# Design review: a minibinder against an ABM domain-containing protein

The target was an ABM domain-containing protein from Allomuricauda nanhaiensis.

Target sequence: MKNRVLLILLSVLVGNLACKKPKTNNTMIIEITKFQLKDGVTEDIFNQASLEFNKNYCSRCEGLVRRHLVKTDNGYMDIFLWKSREHVEKVQETFMQDEDAMKFASMIDTVGFEMKNYEAVGIYNFNN

Starting binder: MKKEKREELADLTILMAKIRLQRKKSGGGRKALISLENMKEAIANYAYKHLGIPREEVINAMRKYLKQIKAKWDDMSEEELVALVEKYFL

In silico complex, binder last:
């Protein structure tokens, strides 16, 4: 069983299986949250919390490429571009350990809160 | 603990659980999902740092609810989560 011929055959079989493995997932992820502010939270208070969240947490998030905080007719959308699904998956535990992230989250009304993750099939940047 | 502070902690708990559910639906692995123990610690830390409530007081208040939440943590609908948090946390 442990002769050189057996070890060589196992190496060849593993190599062939490795060639058939699924592609690594390097697809970028767009994460979109949609929400309203809790009663009593002003835009000024929220914007300041967003700046601190951005400065103290987002700026250090591995794999976070871009963030757009958007004002909508009924509230806000926060749009994140992540390098991969793995990077997005790490966020929830680090988010909950960060004081500025949790303070930002505490201002969000849970009623109507939505979050969706999308695989980005194309990302196009321009220097116009 | 004052009612307003309990409501804030309940709301934060609901939001974090909604995030977990949405990431599960989006194909997140189990490593991506927050454990209930880490949720408890994060809520207790928030309450201490931002609401001035001792960590032990929050943890004790949540202890009864953790058994109910743990049983359904991965499969709970939004309605079930809200009802459970309201019943046991508020």
């Amino acid at each position: 069983m442990k002769n050189r011929v057996l070890l060589i055959l196992l190496s060849v079989l593993v190599g062939n299986l490795a060639c058939k493995k699924p592609k690594t997932n390097n697809t970028m992820i767009i994460e979109i949250t949609k929400f309203q502010l809790k009663d009593g939270v002003t835009e000024d208070i929220f914007n300041q919390a967003s700046l601190e969240f951005n400065k103290n947490y987002c700026s250090r998030c591995e794999g976070l490429v871009r963030r757009h905080l958007v004002k909508t007719d009924n509230g806000y959308m926060d749009i994140f571009l992540w390098k991969s699904r793995e990077h997005v998956e790490k966020v929830q535990e680090t988010f909950m350990q960060d004081e500025d992230a949790m303070k930002f989250a505490s201002m969000i009304d849970t009623v109507g809160f939505e979050m969706k993750n999308y695989e980005a099939v194309g990302i196009y940047n321009f220097n116009n | 603990m004052k009612k307003e502070k309990r409501e804030e902690l309940a709301d934060l708990t609901i939001l974090m659980a909604k995030i977990r559910l949405q990431r599960k639906k989006s194909g997140g692995g189990r490593k991506a999902l927050i454990s209930l123990e880490n949720m408890k610690e994060a809520i207790a830390n928030y309450a201490y740092k931002h609401l001035g409530i001792p960590r032990e007081e929050v943890i004790n208040a949540m202890r009864k609810y953790l058994k109910q939440i743990k049983a359904k943590w991965d499969d709970m609908s939004e309605e079930e989560l809200v009802a459970l948090v309201e019943k046991y946390f508020l």

All structures and binding outcomes here were computed, with no experimental measurement behind them.

## 1. D11Q and I19L

Together, D11Q and I19L pushed predicted binding downward. In the binder's first helix, D11 had formed a salt bridge with target K38, and I19 had rested against target F113 and M115. The variant could not be placed reliably, and either the lost charge or the altered branching may have been responsible. The starting design remained the reference.

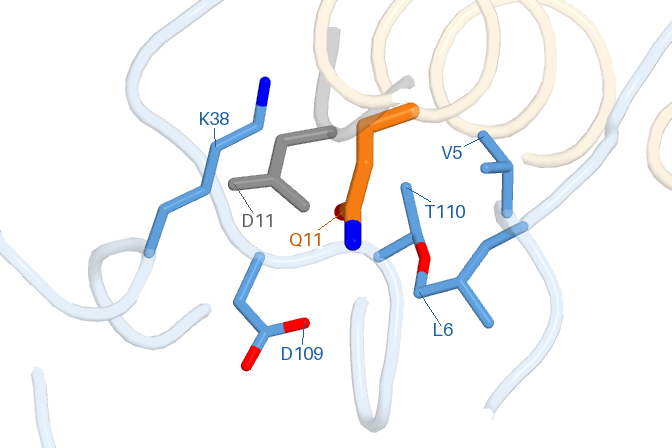
D11Q, with the old side chain gray, the new one orange, and target residues including K38, D109 and T110 blue. The close-ups each come from a single predicted structure, whose polar contacts are dashed; the text follows the consensus of the predictions, so the two can differ.

## 2. S26E

The S26E variant, modelled with the target, was seemingly a stronger binder. Binder S26 had made a backbone hydrogen bond to target R85. Glutamate instead lay against target K116 and N117, hydrogen-bonding to both the backbone and side chain of N117. Its longer reach probably helped, as may new contacts at binder I19, R23 and I43. This became the reference.

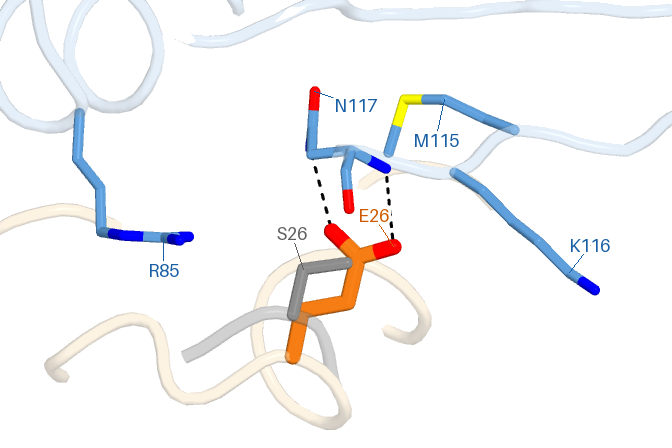
S26E beside target R85, M115, K116 and N117.

## 3. K24R

In the K24R variant, the binder's predicted hold was far weaker. Neither residue touched the target steadily, so local contacts did not explain the drop. Elsewhere, binder M16 and I19 lost contacts with target Q92, and binder R23 lost its bond to the target's V88 backbone. K24 stayed.

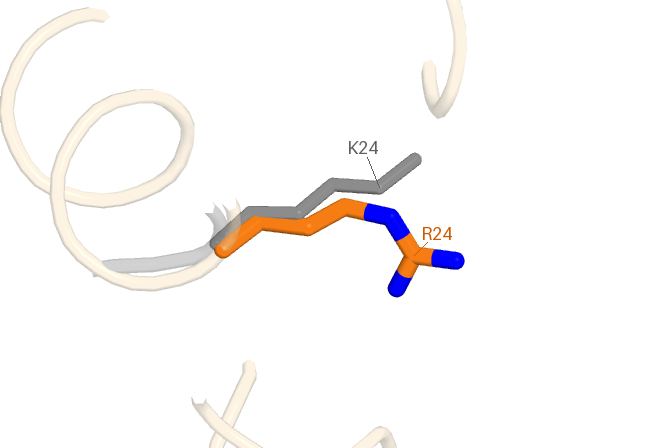
K24R, with the old binder laid onto the new pose and no target residue near enough to draw.

## 4. I14K

If the binder took on I14K, its engagement was expected to be severely impaired. I14, in the first helix, had leaned on target T110, and the variant had no dependable placement. A flexible, charged side chain may have been a poor substitute for that compact nonpolar contact. I14 was kept.

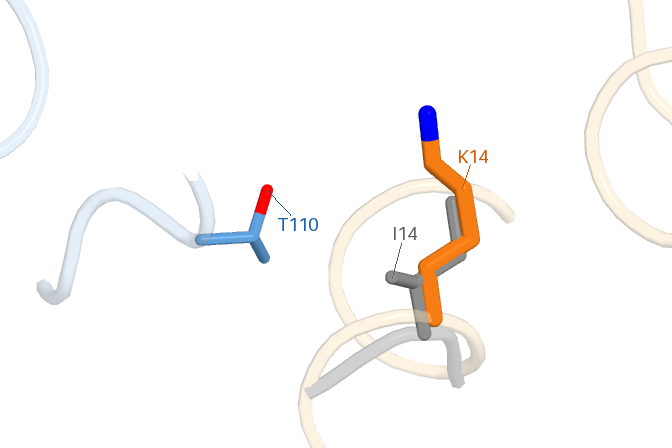
I14K near target T110, with the variant laid onto the earlier design's pose.

## 5. G28L and H50Y

Pairing G28L with H50Y pushed predicted binding upward. Both positions, in the binder's second helix, had only grazed the target. L28 now met target R85, while Y50 lay against target E99 and K103 and hydrogen-bonded to the E99 backbone. The larger side chains plausibly filled unused space, though neither was tested alone. Binder R23 lost its salt bridge with target E31 but gained contacts with target E89 and Q92. Both changes entered the reference.

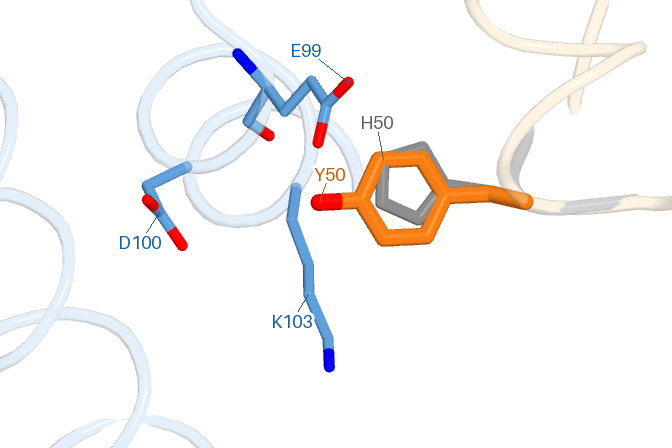
H50Y beside target E99, D100 and K103.

## 6. M16H and N45R

Modelled in the complex, the variant with M16H and N45R seemed a far weaker binder and found no reliable pose. Binder M16 had nestled against target F95 and M96, whereas N45 had no steady partner. Polar histidine may have suited that hydrophobic patch poorly, but the pairing left the cause open. Neither change was kept.

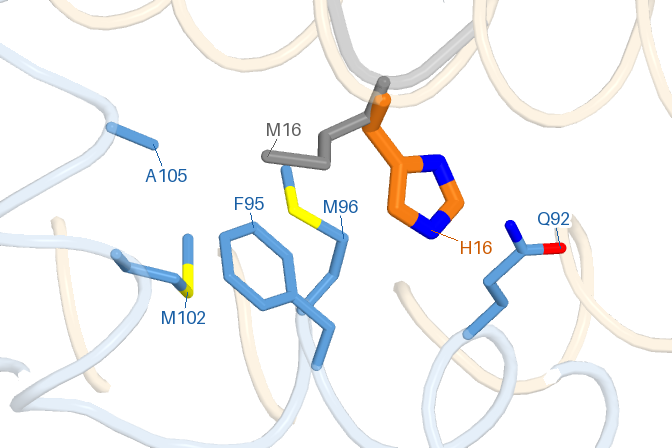
M16H among target Q92, F95, M96, M102 and A105.

## 7. R23I and Y50L

With R23I and Y50L, the binder's computed hold was much weaker, and its placement was uncertain. Binder R23 had hydrogen-bonded to the target backbone at V88 and E89, and Y50 had done so at E99. Aliphatic side chains cannot make such bonds, which may explain the loss. The reference stood.

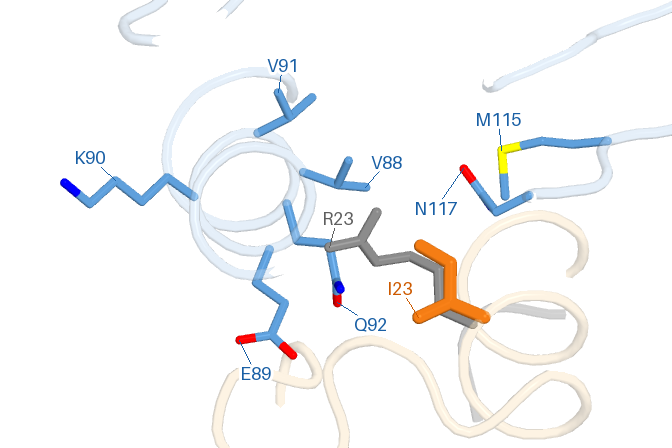
R23I with nearby target residues including V88, E89, Q92 and M115.

## 8. R23L

If the binder took on R23L alone, its engagement was predicted to suffer. Leucine kept arginine's packing against target Q92 and M115 but gave up the bonds to the V88 and E89 backbone. This suggested that the polar tip mattered in this reference, although neighbouring contacts also rearranged. R23 stayed.

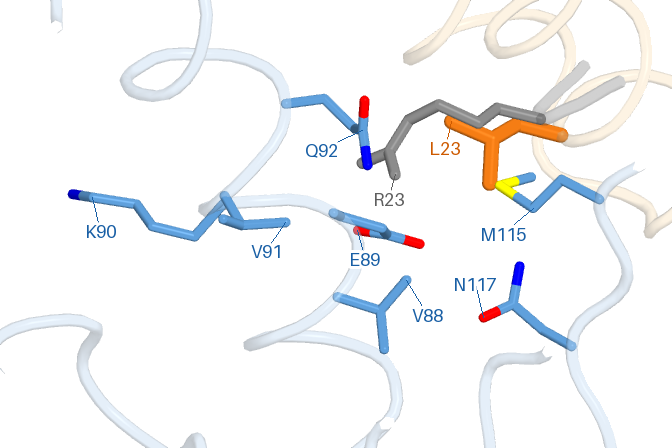
R23L with nearby target residues including V88, E89, Q92 and M115.

## 9. A42S

A42S pushed predicted binding sharply downward. Binder A42, in the second helix, had sat against target M96, while serine only brushed M96 and Q97. The pose shifted, and binder L15, M16 and Q22 each lost a contact. The hydroxyl may have disturbed a snug nonpolar fit in this particular background. The reference was unchanged.

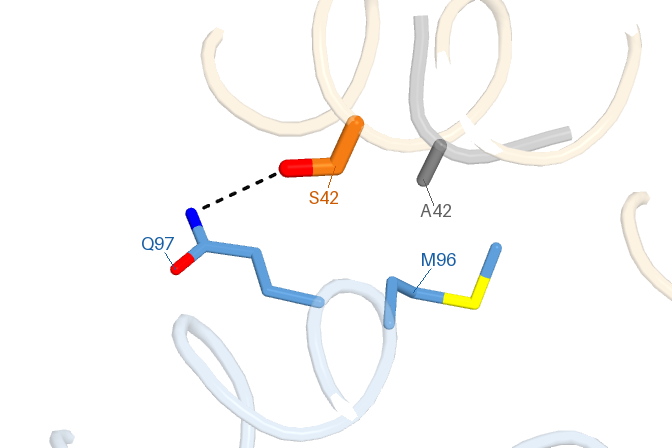
A42S beside target M96 and Q97.

## 10. K31R, M39G, A42S and Y46F

The variant carrying K31R, M39G, A42S and Y46F was seemingly a stronger binder when modelled, and became the reference. Along the binder's second helix, K31 had skimmed target E89, whereas R31 formed a salt bridge with target E93. G39 gave up methionine's contact with target M96, and S42 met target Q97 in place of M96. F46 kept target M102 and exchanged its contacts with S106, including a hydrogen bond, for packing against K103.

A42S had been harmful alone, so its effect probably depended on its neighbours. Removing the bulk of binder M39 may have let the helix settle differently, but no single change could be credited.

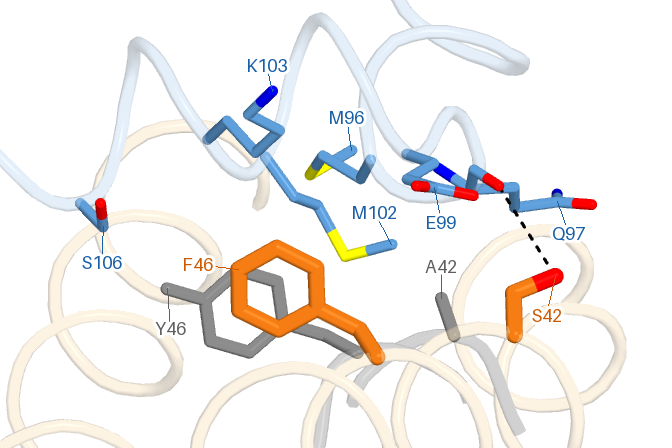
Y46F and A42S with target M96, Q97, E99, M102, K103 and S106.

## 11. D11N, L15I, K18R and R31K

In the variant with D11N, L15I, K18R and R31K, the predicted hold was far weaker, with no trustworthy pose. Binder D11 and R31 had formed salt bridges with target K38 and E93. Binder L15 had fitted against target A105, I108 and F113, and K18 had bonded to the target's T110 backbone. These conservative changes thus all fell on working contacts, and none was kept.

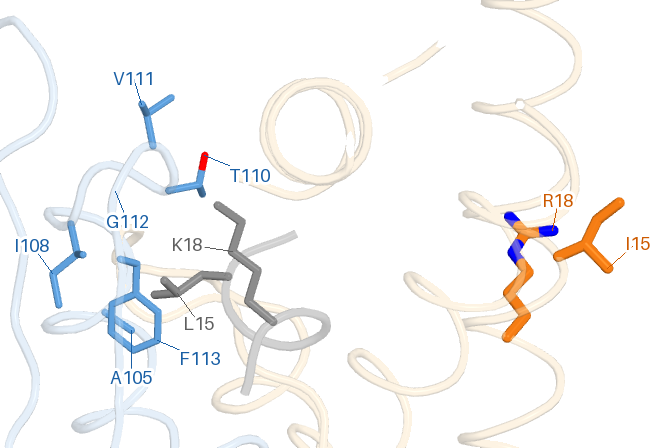
L15I and K18R near target A105, I108, T110 and F113, with the variant laid onto the earlier design's pose.

## 12. D11Y, L15H, R23A and N38D

If the binder took on D11Y, L15H, R23A and N38D, its engagement was expected to be badly impaired. No convincing complex emerged. Binder R23 and N38 made only glancing contact in the reference, so the likelier causes were the lost charge at D11 and a polar ring in L15's hydrophobic site. All four were set aside.

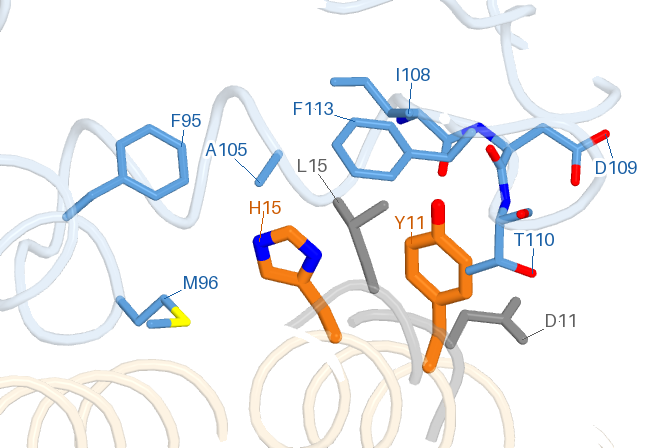
L15H and D11Y near target A105, I108, D109 and F113, with the variant laid onto the earlier design's pose.

## 13. M16H and I19M

Combining M16H with I19M moved predicted binding downward. Binder H16 still touched target M96 but lost M102, while M19 added target F95 to the existing F113 and M115 contacts. Binder L12, K18 and R23 also gained contacts, yet touching more of the target apparently did not mean fitting it better. The reference stood.

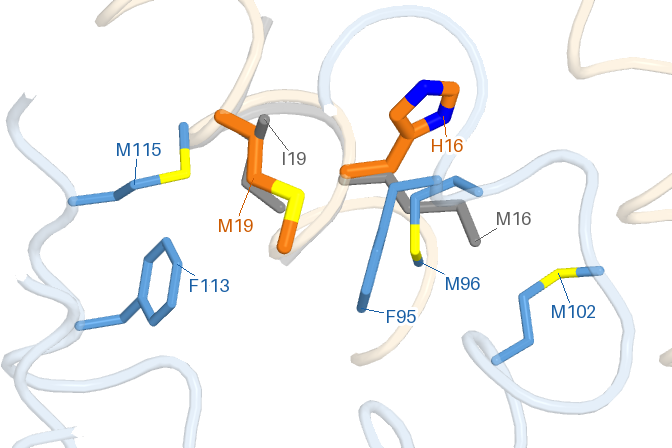
I19M and M16H among target F95, M96, M102, F113 and M115.

## 14. M16H

The M16H variant, modelled with the target, seemed a far weaker binder. Binder M16 had spanned target M96 and M102, whereas histidine reached only M96. A flexible nonpolar chain probably matched those methionines better than a rigid polar ring. M16 was retained.

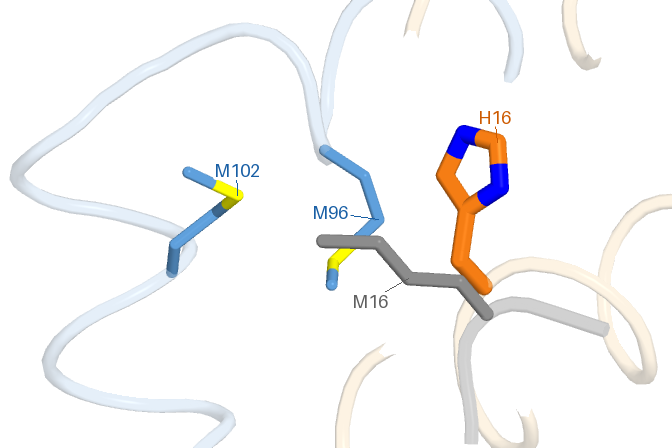
M16H beside target M96 and M102.

## 15. L15I and S42P

With L15I and S42P, the binder's computed hold was much weaker and its pose unresolved. Isoleucine branches nearer the backbone and may have fitted poorly against target A105, I108 and F113. Proline could also have distorted the second helix where S42 met target Q97. Neither was carried forward.

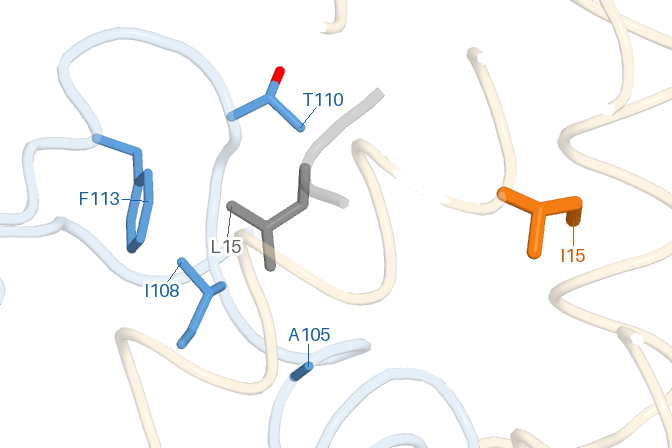
L15I near target A105, I108, T110 and F113, with the variant laid onto the earlier design's pose.

## 16. I19M

If the binder took on I19M alone, its engagement was predicted to be impaired. Methionine again kept target F113 and M115 and added F95, so the contacts did not explain the decline. The change had seemed to soften the cost of M16H, but it was unfavourable by itself. I19 stayed.

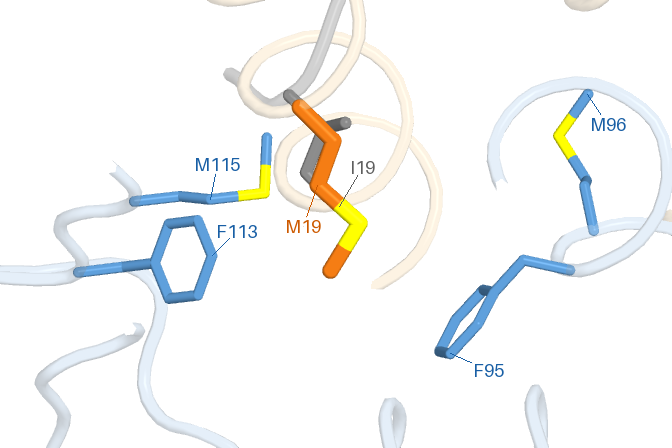
I19M among target F95, M96, F113 and M115.

## 17. L15F and F46M

Together, L15F and F46M drove predicted binding steeply downward, leaving no reliable placement. Phenylalanine may have crowded L15's site at target A105, I108 and F113, while methionine removed the ring that had lain against target M102 and K103. Their effects could not be separated, and both were dropped.

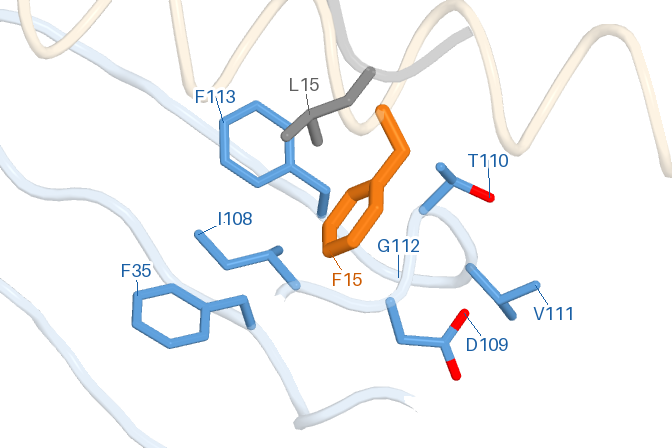
L15F near target F35, I108, T110 and F113, with the variant laid onto the earlier design's pose.

## The resulting design

Variant 10 was the best overall and was predicted to bind far better than the start. It carried S26E, G28L, K31R, M39G, A42S, Y46F and H50Y.

Final binder: MKKEKREELADLTILMAKIRLQRKKEGLGRRALISLENGKESIANFAYKYLGIPREEVINAMRKYLKQIKAKWDDMSEEELVALVEKYFL

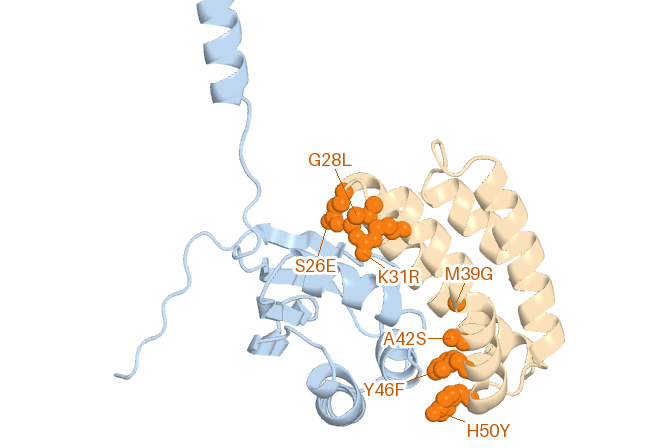
The whole final complex, with the target pale blue, the binder pale orange and side chains that differ from the start as orange spheres.

## What the predictions favored

On the binder's first helix, the predictions favored nonpolar side chains of particular shapes: L12 and L15 around target A105, I14 against T110, M16 across M96 and M102, and I19 against F113 and M115. On the second, they favored aromatic F46 and Y50 near target M102, K103 and E99, with L28 against E89 and small residues at 39 and 42 as part of a combination.

Complementary charges flanked this core, pairing binder D11, R31 and K49 with target K38, E93 and E99, respectively, while binder K18 bonded to the T110 backbone. Binder E26 and R23 were favored when tested, though neither had a firm contact in the final model.

The clearest changes to avoid were I14K, M16H, I19M, R23L, K24R and unaccompanied A42S, each predicted to weaken binding alone. Every variant that replaced binder D11 or L15 also fared worse, though always alongside other changes.